Nanobody design against a DUF721 domain-containing protein

The target was a DUF721 domain-containing protein from unclassified Candidatus Gracilibacteria, possibly just one domain of it. The site combined a helical surface with a strand and its adjoining loop. None of these binders was made or tested, and all structures and binding effects were predictions.

Target sequence: MRICYFILKSMKLHLSEQKKILFIKTSVWNSIKNIFQVKKDLDISKYLISIKILENKVIIRTNKPIFNSEAILLEDEIKGEINQKLKKAEIDFEFELIYK

Starting nanobody: QVQLQESGGGLVQAGGSLRLSCAASGGTLNIDNYAWFRQAPGKAREFAAGISLVTGSTDYEDSVKGRFTISRDNAKNTMYLQMNSLKPEDTAVYYCAAAGDSPFNVLRREEVYDYWGKGTQVTVSS

The predicted pose of the binder on its target:
Amino acid sequence: MRICYFILKSMKLHLSEQKKILFIKTSVWNSIKNIFQVKKDLDISKYLISIKILENKVIIRTNKPIFNSEAILLEDEIKGEINQKLKKAEIDFEFELIYK
Amino acid sequence: QVQLQESGGGLVQAGGSLRLSCAASGGTLNIDNYAWFRQAPGKAREFAAGISLVTGSTDYEDSVKGRFTISRDNAKNTMYLQMNSLKPEDTAVYYCAAAGDSPFNVLRREEVYDYWGKGTQVTVSS
Repeated sequence: MRICYFILKSMKLHLSEQKKILFIKTSVWNSIKNIFQVKKDLDISKYLISIKILENKVIIRTNKPIFNSEAILLEDEIKGEINQKLKKAEIDFEFELIYK
Repeated sequence: QVQLQESGGGLVQAGGSLRLSCAASGGTLNIDNYAWFRQAPGKAREFAAGISLVTGSTDYEDSVKGRFTISRDNAKNTMYLQMNSLKPEDTAVYYCAAAGDSPFNVLRREEVYDYWGKGTQVTVSS
């Protein structure tokens, strides 16, 4: 009984963390896309390759060299939109954006 | 580890429809991409359909475009393949595959998928 309960609780925590991680990745994706569309009139959907979360780092890979420098210039706007989405979802996640 | 279980396969007449399901369970469910691959008798396994959970984008092999639709049920952690207008050429074992921390634009590449189901048989008769 207690072992079964503990195992079930642990599985529920893993599912909750997966949904949180996916929400963060989706929020990052949508925020970068929206900010570039608004500020640069640029659809970056095909240039953004992956988003990986490693501890407090959000690692963003692109296939377009100009993206990294432009994203750094727009970082405050991008992080602001991400943080707004996370606050709305009651997710407490401090992070650093890393462009590769 | 993530475990994938396919269901919904079977025998159907040409022109018919089937819906395959892929239920994911266990481990850390850090999955970015799902795909369906299929292997016809005597052929190599090939990509049929894929979806990025991060971006929502989908991709389809040319021979199934317009007939197959990949989707997911966010509430149930289940991915689906709706197969309409089935042809005898669609006869195959269909495998569900999942990848974590994977690029969004490599949905077709078999080697990027970490987790595989055991497959479900789909047979389309004339």

Numbering runs sequentially along each chain, and all changes were to the binder. Initially, CDR1 L29 packed on target Q18, and D32 formed a salt bridge with target K25. CDR2 L53, V54 and T55 lay against target L22, K25 and W29 respectively. In CDR3, D101 also paired with target K25, while F104 packed on target W29, I49, S50 and I51 and made a backbone hydrogen bond with I49. This was the first working design.

In round 1, N30->S, G100->V and F104->L seemed to hurt predicted binding. Binder N30 had only grazed target Q18, I21 and K25, G100 had no steady contact, and F104 had lain against the strand. The variant could not be placed reliably, leaving the cause unclear.

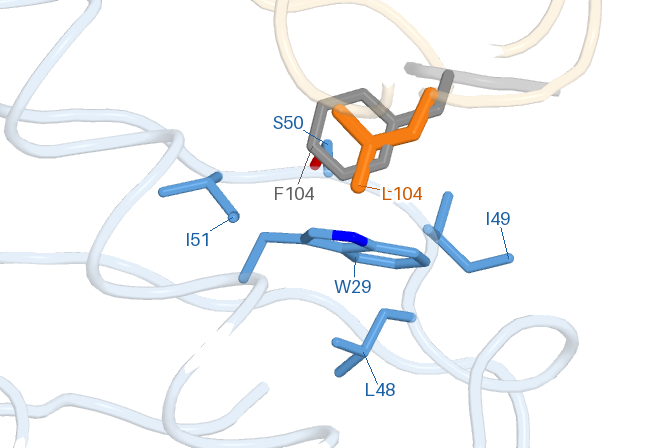
F104->L beside target W29 and L48 to I51, with the old side chain gray, the new one orange and the target blue. In every panel, a dashed line is a polar contact in that particular model; some don't hold up in repeat predictions, and the text doesn't count them.

Once L29->Q, V54->E and F104->V were introduced in round 2, predicted affinity was far lower. No dependable pose emerged. Two hydrophobic side chains, against target Q18 and K25, had become polar, and valine may have been too short to replace the ring against the strand.

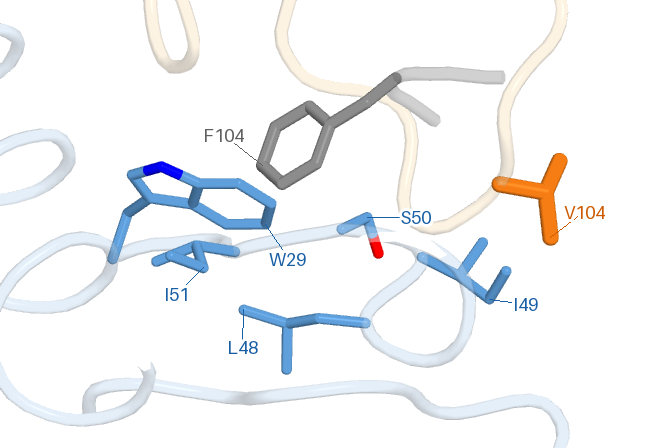
F104->V, laid onto the earlier pose, near target W29, I49 and I51.

With L29->S, N30->S, Y34->R and F104->L in round 3, predicted affinity rose, and this became the working design. Binder S29 made a backbone hydrogen bond to target Q18. S30 packed on target I21 and L22 and hydrogen-bonded to K25, suggesting that a small polar residue fitted closely against the helix. Binder L104 kept the phenylalanine's contacts and added target L48, while position 34 still had no steady contact. N30->S and F104->L had also appeared in round 1, so their value apparently depended on the accompanying changes.

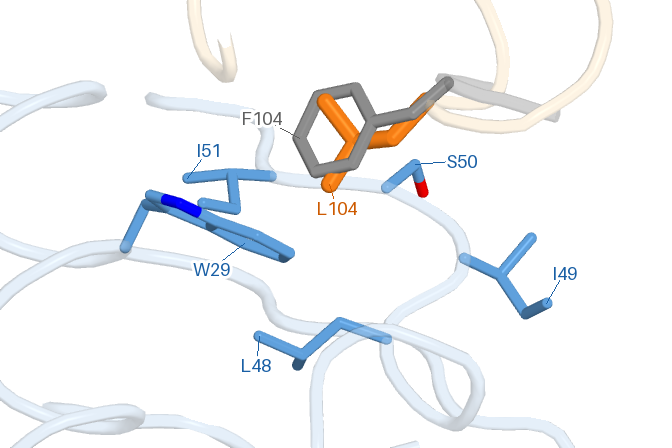
F104->L among target W29, L48, I49, S50 and I51.

Under G27->L, T28->I and P103->Y in round 4, modelled affinity went down. Binder position 27 lost its backbone hydrogen bond to target Q18, and position 28 moved from target H14 to Q18. Y103 packed on target I49, but S30 lost its contacts with target I21 and K25, and D101 lost its salt bridge. The added bulk may have displaced CDR1.

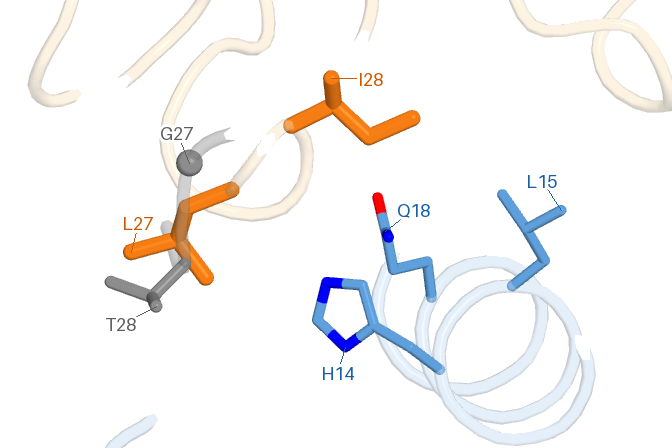
T28->I and G27->L near target H14, L15 and Q18, with the old binder laid onto the new pose.

Applied in round 5, G26->A, D32->M and S102->L strongly disfavored predicted binding. The variant had no reliable placement. Methionine could not replace the salt bridge from binder D32 to target K25, and alanine may have strained the backbone where G26 had bonded to target Q18. Binder S102 had only brushed the strand.

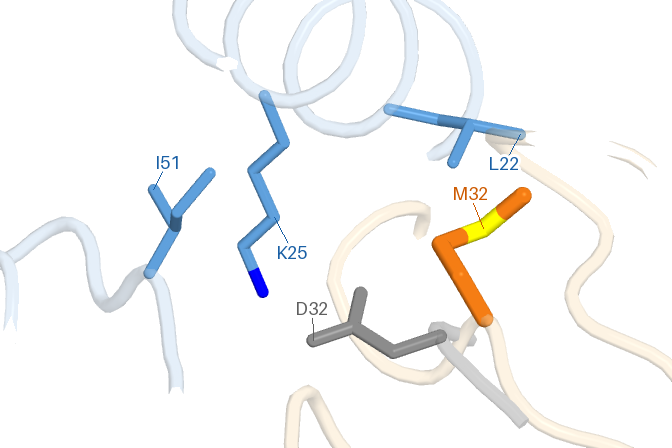
D32->M, laid onto the earlier pose, near target L22, K25 and I51.

Round 6 introduced S30->L, S52->A, V54->I and N105->G, and the result was a steep decline in predicted binding. No convincing complex formed. Binder S52 and N105 had made little or no contact, so crowding at positions 30 and 54, both against target K25, was a plausible cause.

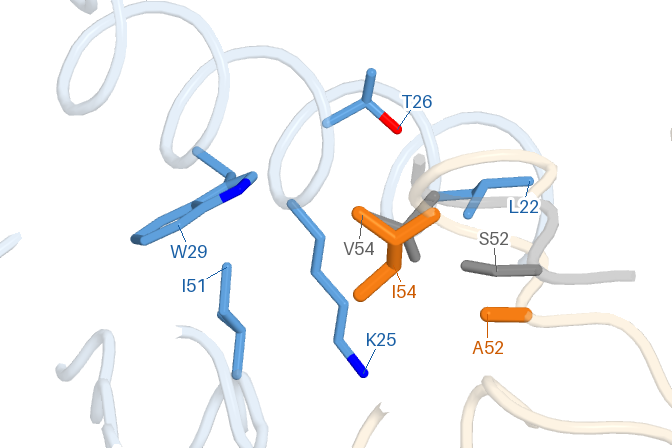
V54->I and S52->A with target L22, K25, T26 and W29.

In round 7, D101->S and L104->Y seemed to hurt predicted binding badly. The pose became uncertain. Serine removed a charge that had paired with target K25, and tyrosine brought a hydroxyl to a largely hydrophobic patch. Either could have been responsible.

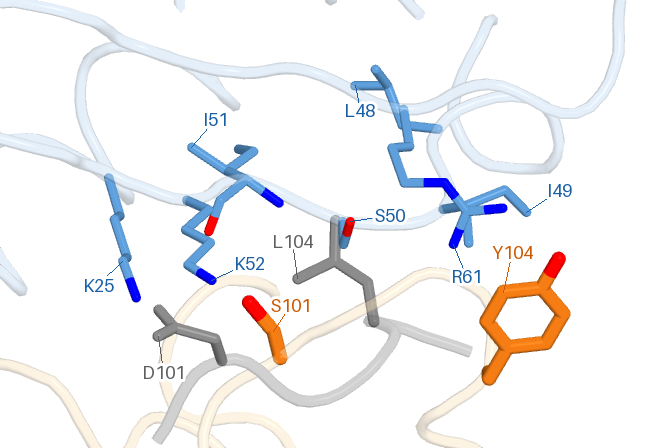
L104->Y and D101->S, laid onto the earlier pose, near target K25 and L48 to K52.

Once S30->L and V54->I were in the sequence in round 8, expected affinity was much lower. Again there was no reliable pose, so this pair was enough to reproduce the loss in round 6. Both side chains grew against the helix, and leucine could not make serine's hydrogen bond to target K25.

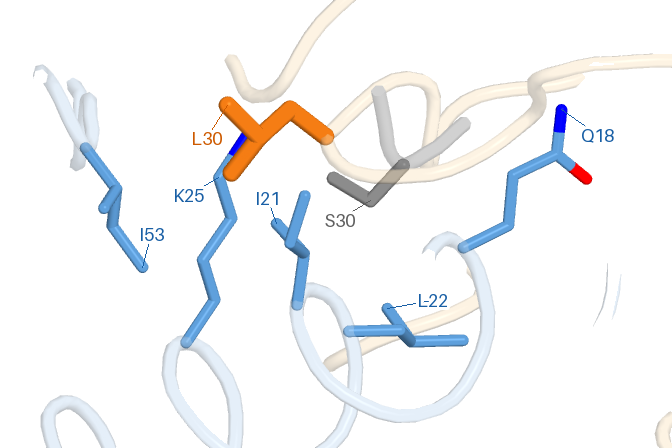
S30->L, laid onto the earlier pose, near target I21, L22 and K25.

With D32->E, P103->Y and L104->N in round 9, predicted affinity sank below the working design's. Binder E32 kept the salt bridge, and Y103 took over the backbone bond to target I49 and the packing on L48 to S50. Binder N104 instead hydrogen-bonded to the backbone of target S45, giving up W29 and I51. That lost hydrophobic packing may have outweighed the gains.

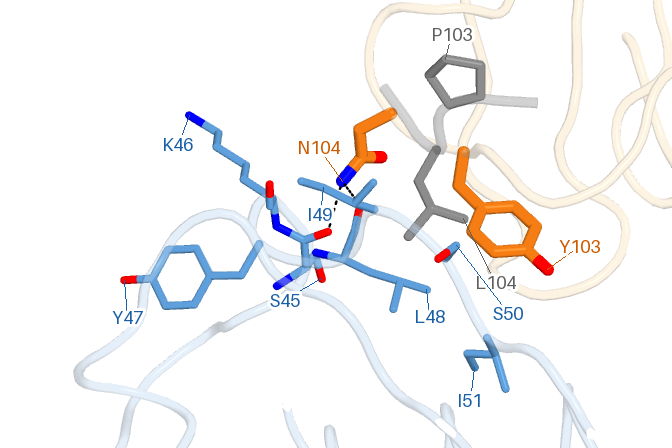
L104->N and P103->Y along target S45 to I51, with the old binder laid onto the new pose.

Under S29->Q and S30->R in round 10, computed affinity dropped sharply. The variant could not be positioned with confidence. Both serines had sat against the helix, and arginine would have put a long, positive side chain beside target K25.

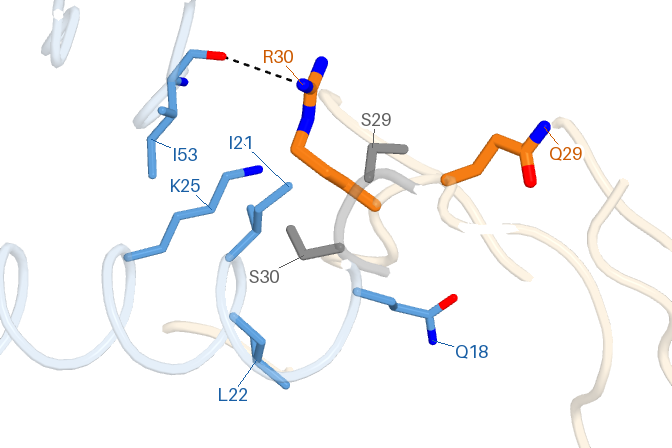
S30->R and S29->Q beside target Q18, I21, L22 and K25.

Applied in round 11, D101->M, L104->G and N105->D heavily disfavored modelled binding. No trustworthy pose remained. The changes removed both a salt-bridge partner for target K25 and the side chain covering target W29 and the strand, which probably mattered more than binder N105's faint contact.

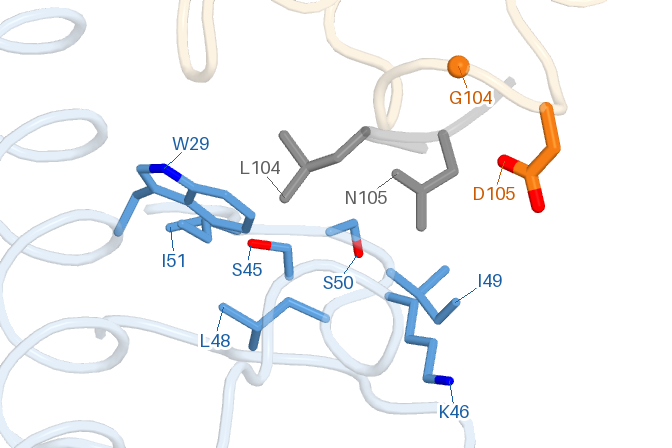
L104->G and N105->D, laid onto the earlier pose, near target W29, S45 and L48 to I51.

Round 12 introduced N105->R, R109->K and E111->S, bringing an improvement in predicted binding and a new working design. None of the new CDR3 residues touched the target steadily. Binder position 105 lost its light contact with target S45, and S30 stopped packing on target I21, so the contacts did not explain the gain.

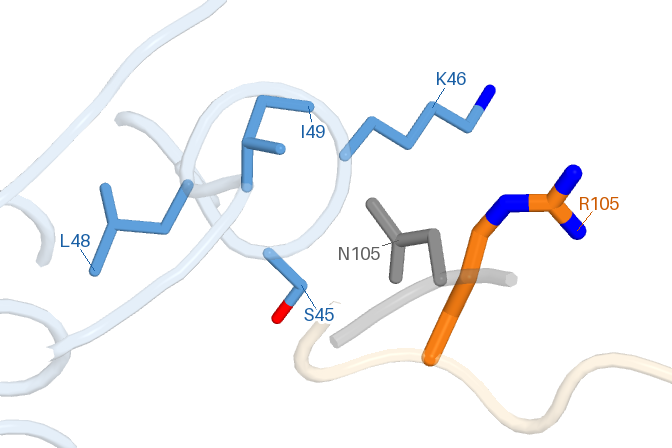
N105->R near target S45, K46, L48 and I49.

In round 13, S52->N and G100->V seemed to hurt predicted binding severely. Neither binder position had made steady contact, yet the variant had no dependable pose. An indirect effect on loop shape was possible.

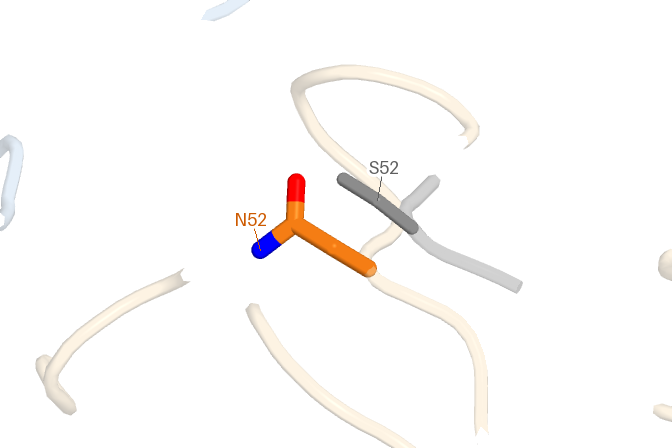
S52->N, with no target residue close enough to draw.

Once G100->V and V112->D were introduced in round 14, predicted affinity was much higher, and this became the working design. Neither CDR3 position made steady contact before or after, but binder S30 gained packing on target I21 and L22, perhaps through a shift in the loops. G100->V had also appeared in rounds 1 and 13, so it could not be credited alone.

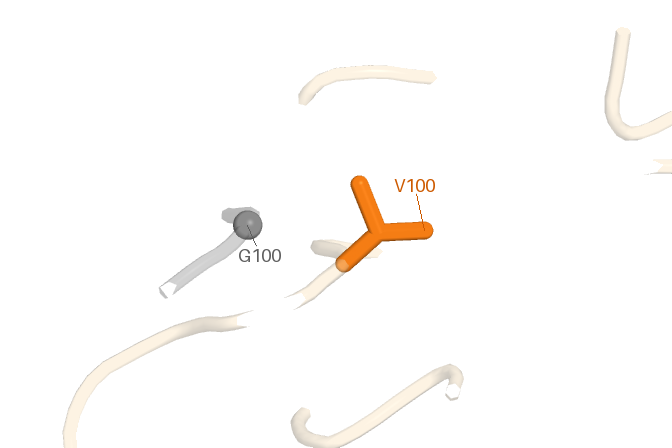
G100->V, with no target residue near enough to show.

With S30->N and T55->N in round 15, predicted affinity fell far below the working design's. Binder N55 still packed on target W29, and G26 gained a backbone bond to target H14. Binder N30, however, only skimmed target I21 and K25, so losing serine's close packing and hydrogen bond was the likelier cause.

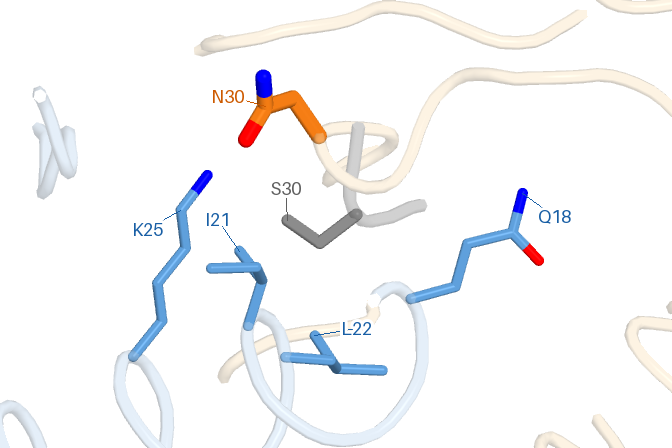
S30->N beside target Q18, I21, L22 and K25.

Under S29->L, S30->D and V106->A in round 16, modelled affinity went down steeply. Binder L29 lost the backbone bond to target Q18. D30 formed a salt bridge with target K25, but its position lost the packing on I21 and L22, and binder D101 lost its own bridge. The acids may have competed for the lysine. Binder position 106 had no steady contact either way.

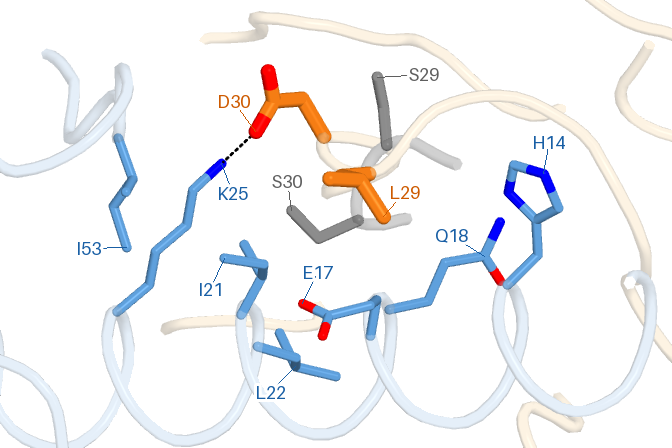
S30->D and S29->L near target Q18, I21, L22 and K25.

Applied in round 17, G26->F, S30->L, V54->I and T55->A strongly disfavored predicted binding. No reliable pose was found. The set repeated the pair from round 8, added a ring where binder G26 had bonded to target Q18, and trimmed the side chain against target W29.

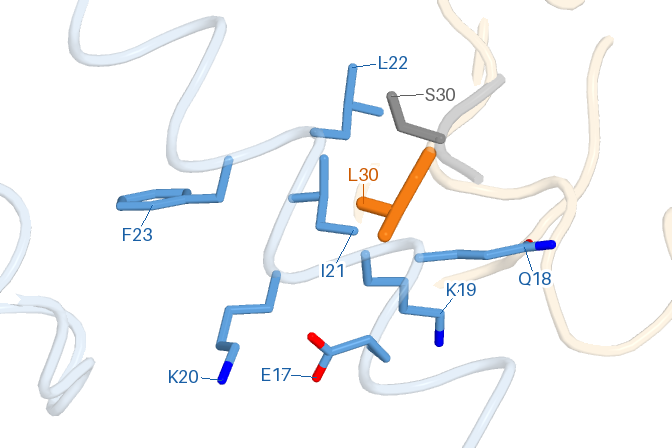
S30->L, laid onto the earlier pose, near target Q18, I21 and L22.

Round 18 introduced S29->R, S30->T and V54->L, giving a large decline in expected binding. Placement was uncertain. Binder V54 had packed on target K25 and made a backbone bond to T26. Threonine kept a hydroxyl at binder position 30, but all three residues grew, possibly crowding the helix.

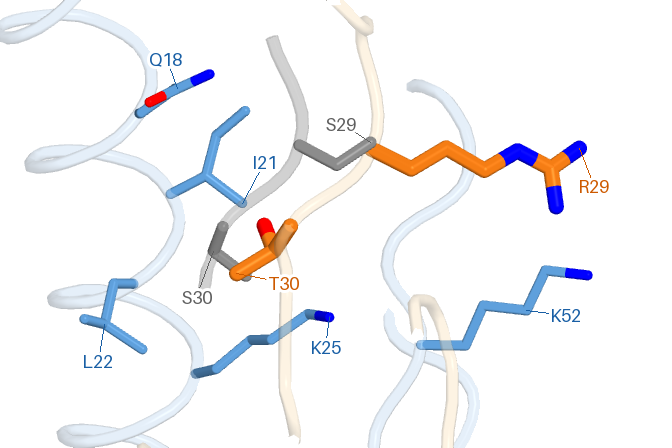
S30->T and S29->R near target Q18, I21, L22 and K25.

The best design came from round 14 and carried the changes from rounds 3, 12 and 14. It had a confidently modelled interface and was predicted to bind far better than the start.

Final sequence: QVQLQESGGGLVQAGGSLRLSCAASGGTSSIDNRAWFRQAPGKAREFAAGISLVTGSTDYEDSVKGRFTISRDNAKNTMYLQMNSLKPEDTAVYYCAAAVDSPLRVLRKESDYDYWGKGTQVTVSS

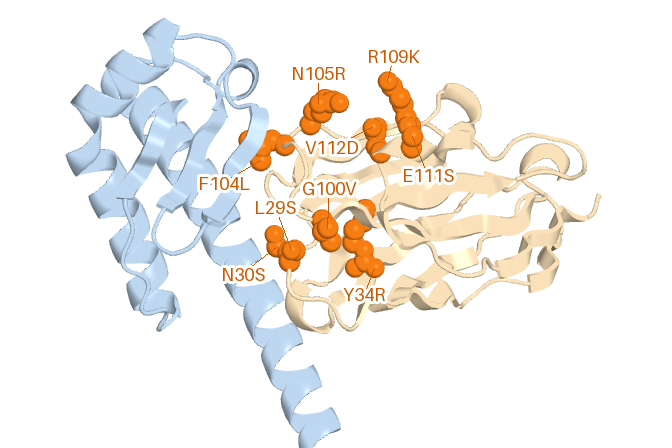
The final complex, with the target pale blue, the binder pale orange and side chains differing from the start as orange spheres.

The predictions favored small CDR1 residues against the target helix: binder G26, G27 and S29 making backbone bonds to target Q18, and S30 packing on target I21 and L22 while bonding to K25. They favored acids at binder 32 and 101 for target K25, with L53, V54 and T55 covering target L22, K25 and W29. At binder 104 they favored a hydrophobic side chain, leucine in the best design, spanning target W29 and L48 to I51 and backbone-bonded to I49.

They disfavored sets that enlarged binder positions 26 to 30 or 54, removed either acid, or made position 104 small or polar. CDR3 changes outside the contact surface also improved predicted binding, but every round combined changes, so these preferences for single positions remained inferences.